Researcher: An arginine stands out beside a leucine-rich patch on our target, the hydrogenase maturation protease from Actinoallomurus.

The target sequence is: MIVIGVGNELRRDDGAGPAVVDELRSRPVEGATLAVSDGEPSRLLDLWAGADLAVVVDAVPSTDEPGRVRELDAVGGAVSDTSSHALGLGVATRLGEALGRMPATMRIYLIEGTDFGFGPGLSPPVVRAVSEVADRITALSRETRLKQQKRPL

The starting 65-residue minibinder is: SYVSEEFKRYELAVAAYLLEIAEEDGDEEEIEVIEVFLDVLSTHNFDEDEFRSIVRLLLDYLRNR

Modelled complex:
């Protein structure tokens, strides 16, 4: 499993993805590789190519519920309109599909933020969302490992 | 800027030429890949470094087939 935190730590809530990665470093998930990215498409492809499971965490502007966590199982148009990082993820996915350079499974967590100004620090709803996403990724890793322990006859 | 737009047009013309060659050879997989790259490169505003990285991905794919 690879976990990719997408964002800029110097842009308030845009640091949510990297912050999930930082939390997972403090409570490590066995068999997980952790990475941070600025959302550049060719780098995303390099990070997730050949992975059994890739988990991507990104921040998007909130509409009405700061700190809301959205989980996506499809990468197409749902990601393309929300942020500059979401544009890079959509491009990387489309190119990855064309090149046959996708992970076997992809999970996308979008954290809704409200402050994308210059400077470090997350808003309180986003801090809570970071912990929630880290918990979900830990649970997802445990489920994946339990399935891999089952052998076919 | 103006230089960036000329660079984009040149690179898209090269990709379109590669598509014509692939269509003549009947390689359906290459045709699909090149078409996706052309659409991405023509419908998004990449800076020059991003554009070059994406074109290089296509060229590496074609080289390694």
């Amino acid at each position: 499993m690879i976990v990719i935190g997408v964002g800029n730590e110097l842009r308030r809530d845009d640091g949510a993805g990297p912050a999930v990665v930082d939390e997972l470093r403090s409570r490590p998930v066995e068999g997980a590789t952790l990475a941070v990215s600025d959302g550049e498409p060719s780098r995303l492809l390099d990070l997730w190519a050949g992975a059994d499971l890739a988990v991507v965490v990104d921040a998007v502007p909130s509409t009405d519920e700061p700190g809301r966590v959205r989980e996506l199982d499809a990468v197409g148009g749902a990601v393309s309109d929300t942020s500059s990082h979401a544009l890079g993820l959509g491009v990387a996915t489309r190119l990855g599909e064309a090149l046959g350079r996708m992970p076997a499974t992809m999970r996308i967590y979008l954290i809704e933020g409200t402050d994308f100004g210059f400077g470090p620090g997350l808003s309180p709803p986003v801090v809570r969302a970071v912990s929630e996403v880290a918990d979900r990724i830990t649970a997802l890793s445990r489920e994946t490992r339990l399935k891999q322990q089952k052998r076919p006859l | 800027s103006y230089v960036s737009e000329e660079f984009k047009r040149y690179e898209l013309a090269v990709a379109a030429y590669l598509l014509e060659i692939a269509e003549e050879d009947g390689d359906e997989e290459e045709i699909e890949v090149i078409e996706v790259f052309l659409d991405v490169l023509s419908t998004h505003n990449f800076d020059e470094d991003e554009f070059r990285s994406i074109v290089r991905l296509l060229l590496d794919y074609l080289r390694n087939r």

How do they meet?

Modeller: That arginine, target Arg94, forms a salt bridge with binder Asp39. The binder's second and third helices and their connecting loop cover target Leu87, Val91, Leu95, Ala98 and Leu99, and reach Ser42. Every structure and effect on binding here comes from computation rather than experiment. Each trial is compared with the best design so far, the reference.

Researcher: Binder Val40 sits against target Val91, Arg94 and Leu95. Is Val40Trp a gain or a loss for binding?

Modeller: A large predicted loss. No reliable pose emerges, probably because tryptophan is too bulky for the space valine fills.

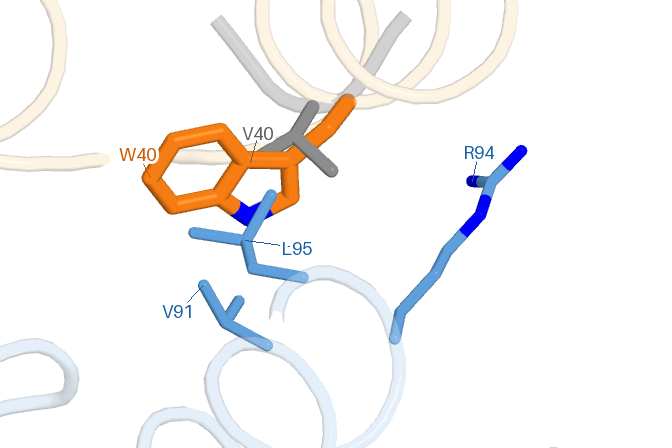
Val40Trp overlaid on the earlier pose by target Val91, Arg94 and Leu95, with the old side chain gray, the new orange and target residues blue. Only one of the repeated predictions is pictured each time, with dashes for its possible hydrogen bonds; the text counts only contacts that most of the models share.

Researcher: Binder Glu50, in the third helix, grazes target Glu40. What happens to binding with Glu50Thr?

Modeller: It is predicted to go up, making this the reference. Threonine rests against target Pro41, and removing a negative charge near Glu40 may also ease repulsion.

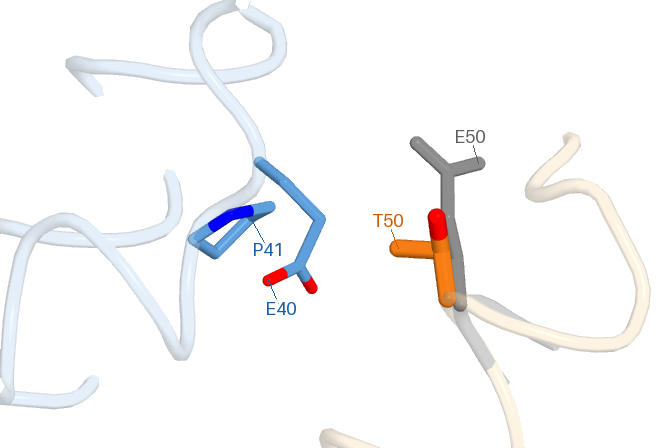
Glu50Thr with target Glu40 and Pro41.

Researcher: Phe46, in the binder's loop, contacts target Val91. Does Phe46Ile bind less or more avidly than the reference?

Modeller: Far less avidly, by prediction. Isoleucine keeps no stable target contact, presumably lacking the ring's reach.

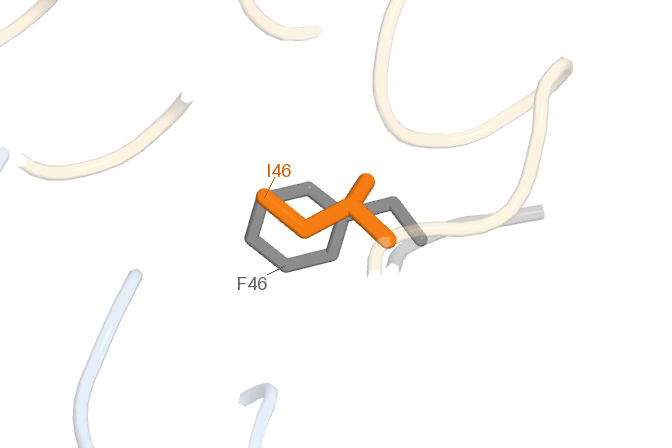
Phe46Ile, with the old binder overlaid on the new pose.

Researcher: Binder Val36 touches target Arg94 and Ala98, while Val40 touches Val91, Arg94 and Leu95. What if we go with Val36Trp/Val40Met?

Modeller: Modelled binding gets much weaker, with no dependable pose. Two larger side chains may crowd the target helix, though neither can be blamed alone.

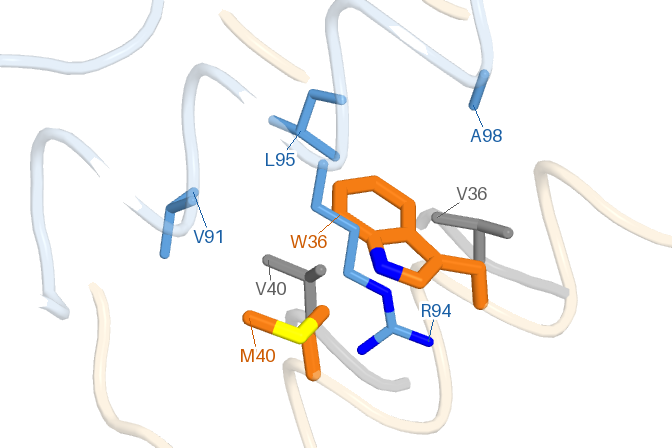
Val36Trp/Val40Met overlaid on the earlier pose, with target Val91, Arg94, Leu95 and Ala98.

Researcher: Binder Asp39 pairs with target Arg94, Thr50 meets Pro41, and Ile54 meets Leu95. What is the expected affinity change for Asp39Trp/Thr50Lys/Ile54Met?

Modeller: A large decrease is expected, and the binder's placement becomes uncertain. Tryptophan cannot keep the salt bridge, but the other mutations could matter too.

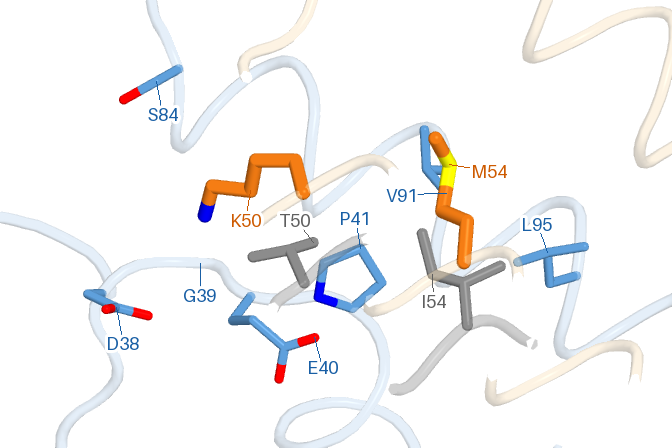
Thr50Lys and Ile54Met, with target residues including Glu40, Pro41, Val91 and Leu95.

Researcher: Asp39Glu/Val40Arg/His44Met changes two binder residues contacting target Arg94, plus the loop histidine against target Leu87 and Val91. Gain or loss?

Modeller: A heavy predicted loss, without a trustworthy pose. One possible cause is placing arginine among hydrophobic groups, beside the target's own positive charge.

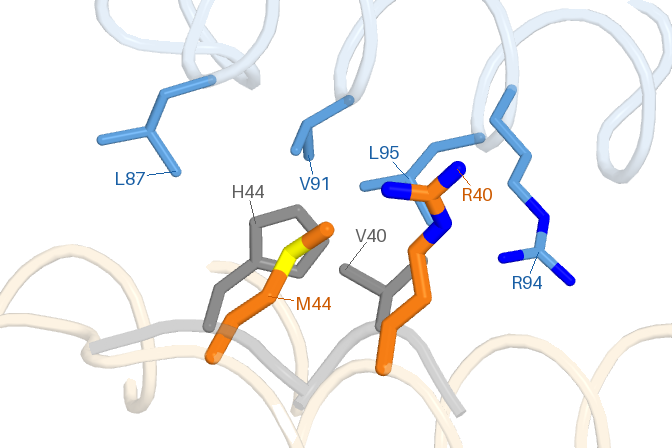
Val40Arg and His44Met overlaid on the earlier pose, with target Leu87, Val91, Arg94 and Leu95.

Researcher: Binder Phe37 covers target Leu95 and Leu99, Phe46 meets Val91, and Ile54 meets Leu95. What happens to binding with Phe37Leu/Phe46Met/Ile54Val?

Modeller: It is predicted to fall sharply, and no clear pose remains. All three replacements are hydrophobic but smaller, suggesting that this patch needs filling with the right shapes.

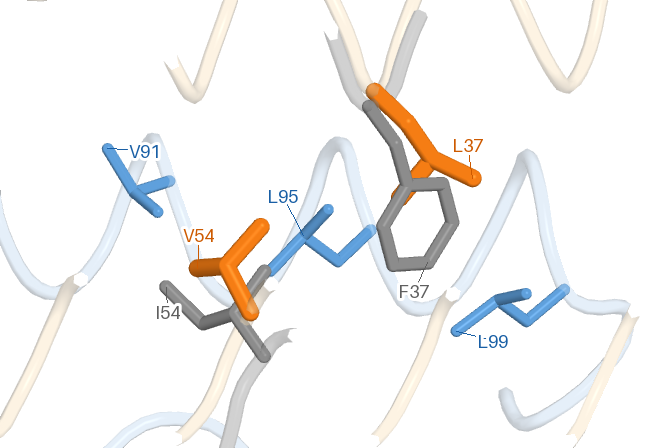
Phe37Leu and Ile54Val with target Val91, Leu95 and Leu99.

Researcher: Binder Val36 lies against target Arg94 and Ala98. Does Val36Lys bind less or more avidly?

Modeller: Less avidly, in the prediction. Lysine keeps Ala98 but loses Arg94, and binder Asp39 also loses its packing against that arginine. Repulsion between the positive side chains may outweigh a new hydrogen bond from binder Ser53 to target Ser42.

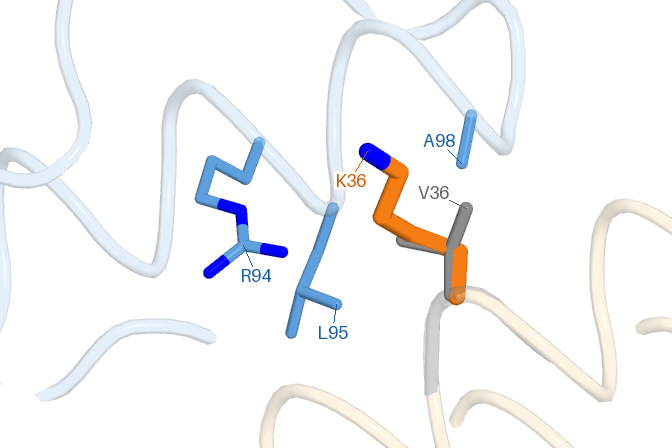
Val36Lys with target Arg94, Leu95 and Ala98.

Researcher: Along the binder's third helix, Ser53 skims target Glu40 and Ser42, Leu57 contacts Ser42 and Leu45, and Tyr61 contacts Leu99. What if we choose Ser53His/Leu57Tyr/Tyr61Leu?

Modeller: Computed binding gets far weaker. With no reliable pose, contacts cannot tell us which mutation is responsible.

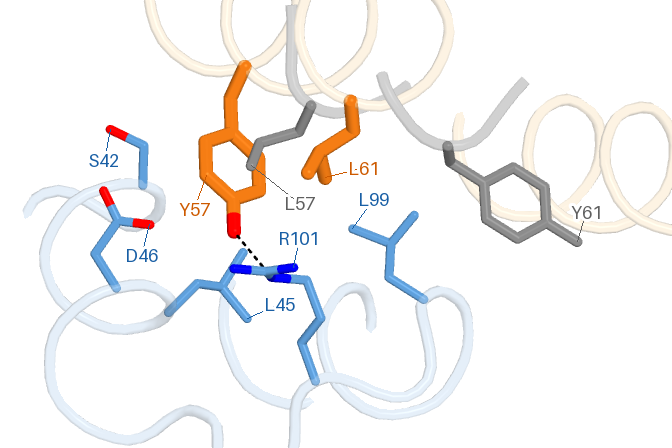
Leu57Tyr and Tyr61Leu, with target residues including Ser42, Leu45 and Leu99.

Researcher: Binder Ser1 and Tyr10 make no lasting target contact, and Ser53 brushes target Glu40 and Ser42. What affinity change is expected for Ser1Asn/Tyr10Glu/Ser53Asn?

Modeller: None to speak of is predicted, so the reference stands. Asn53 brushes the same residues, and the other two stay off the interface.

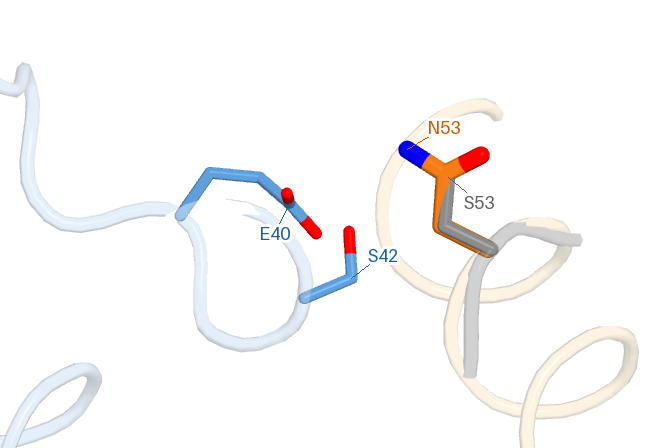
Ser53Asn with target Glu40 and Ser42.

Researcher: Ile31, in the binder's second helix, has no stable target contact. Is Ile31Val a gain or a loss?

Modeller: A predicted wash, and it is not kept. Valine makes no contact either, so the missing carbon probably matters little.

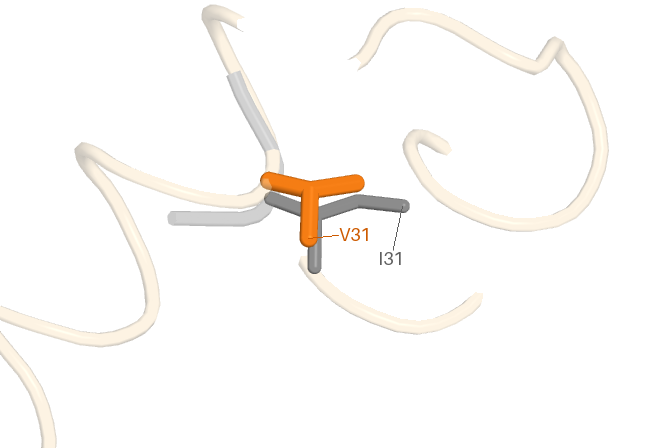
Ile31Val, with no target residue near enough to draw.

Researcher: Binder Glu32 and Arg63 lie off the interface, with Ser53 at its edge by target Glu40 and Ser42. What happens to binding with Glu32Arg/Ser53Asn/Arg63Ala?

Modeller: It is predicted to rise, and all three join Glu50Thr in the reference. The contacts do not explain why: Arg32 and Ala63 stay clear of the target, and Asn53 only grazes the same pair. Ser53Asn also appeared in a neutral trial, so we cannot single it out.

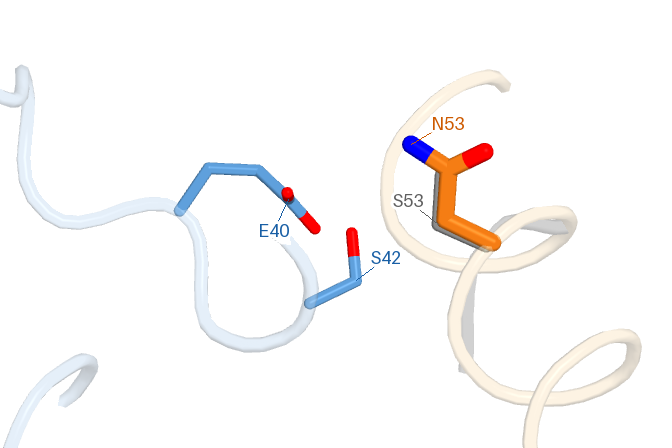
Ser53Asn beside target Glu40 and Ser42.

Researcher: Tyr2 and Leu18, in the binder's first helix, have no persistent target contacts. Does Tyr2Met/Leu18Asp bind less or more avidly?

Modeller: More avidly, as modelled, and this becomes the reference. Neither new residue engages the target, so again the contacts offer no explanation.

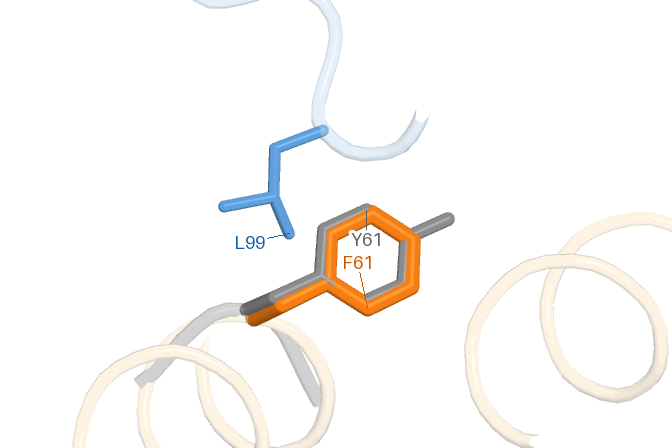
Tyr61Phe with target Leu99.

Researcher: To fix the order, Tyr2Met/Leu18Asp comes just after Tyr61Phe, which changes the binder ring against target Leu99. Compared with the Glu32Arg/Ser53Asn/Arg63Ala reference, what happens if we go with Tyr61Phe?

Modeller: Predicted binding is roughly unchanged. Phenylalanine still meets Leu99, suggesting that the hydroxyl adds little. Tyr61 therefore stays in the design that receives Tyr2Met/Leu18Asp.

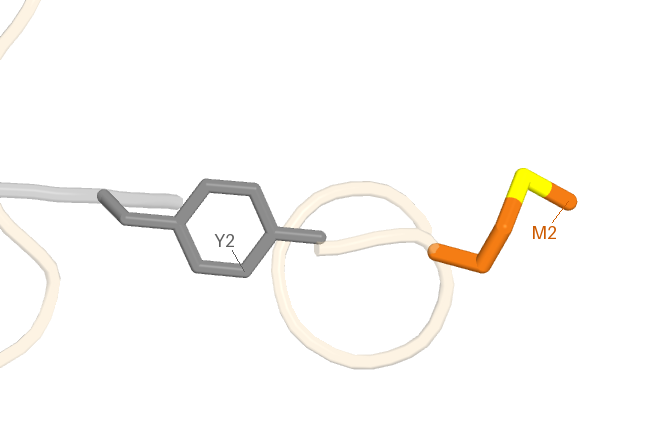
Tyr2Met, with the old binder overlaid on the new pose.

Researcher: Binder His44 leans on target Leu87 and Val91. What is the expected affinity change for His44Tyr?

Modeller: Essentially none is expected, so histidine stays. Tyrosine touches the same pair, suggesting that either ring can cover this spot.

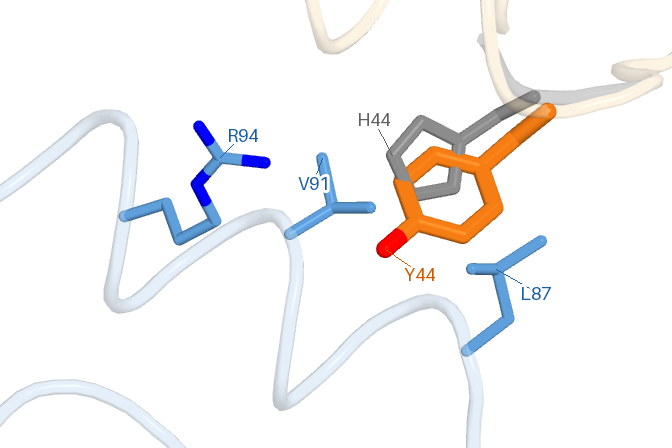
His44Tyr with target Leu87, Val91 and Arg94.

Researcher: Binder Val33 grazes target Ala98 and Leu99, Thr50 contacts Glu40 and Pro41, and Tyr61 meets Leu99. Is Val33Met/Thr50Arg/Tyr61Val a gain or a loss?

Modeller: A large predicted loss. Met33, Val61 and Leu57 of the binder all touch target Leu99. Arg50 contacts target Glu40 and forms a salt bridge and backbone hydrogen bond with Asp38. However, it gives up Pro41, and Leu57 leaves target Ser42. The new contacts may fail to compensate for a less well-seated third helix.

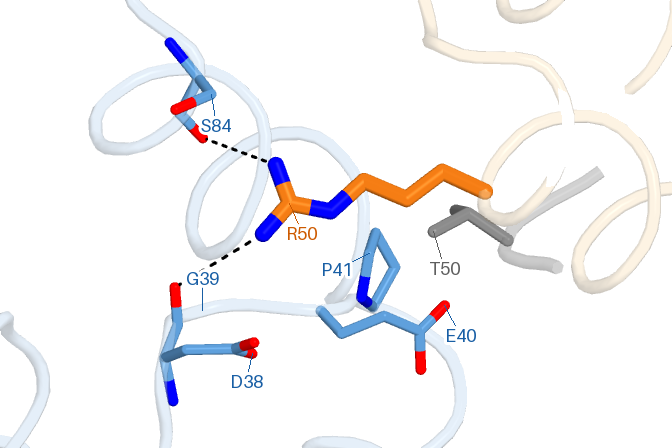
Thr50Arg, with target residues including Asp38, Glu40 and Pro41.

Researcher: Which design is best overall?

Modeller: The one carrying Tyr2Met/Leu18Asp/Glu32Arg/Glu50Thr/Ser53Asn/Arg63Ala. It is predicted to bind far better than the start, with a confidently modelled interface.

Its sequence is: SMVSEEFKRYELAVAAYDLEIAEEDGDEEEIRVIEVFLDVLSTHNFDEDTFRNIVRLLLDYLANR

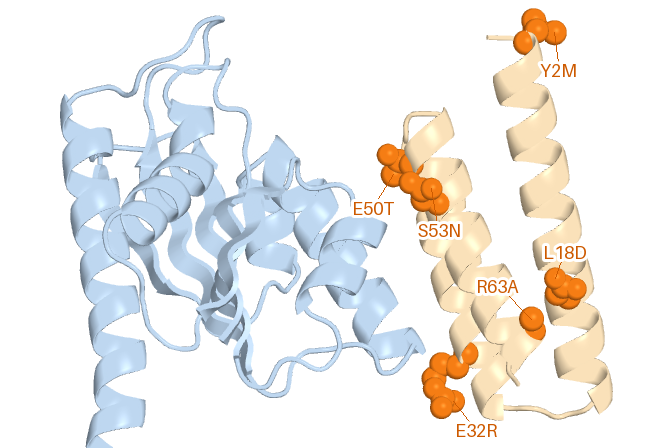
The final complex, with the target pale blue, the binder pale orange and side chains differing from the start as orange spheres.

Researcher: What does this target want from a binder?

Modeller: The predictions favor a closely fitted hydrophobic face over target Val91, Leu95, Ala98 and Leu99. On the binder, that means compact valines at 36 and 40, phenylalanine at 46, and probably Phe37, Ile54 and Leu57, though those three change only in combinations. Rings suit positions 44 and 61: histidine or tyrosine at the first, tyrosine or phenylalanine at the second. Binder Asp39 supplies an acidic partner for target Arg94, and small, neutral Thr50 suits target Glu40 and Pro41.

The predictions disfavor bulk at binder position 40, positive charge near target Arg94, and shrinking the hydrophobic side chains together. Long basic residues at 50 appear only in losing combinations, even when one adds a salt bridge.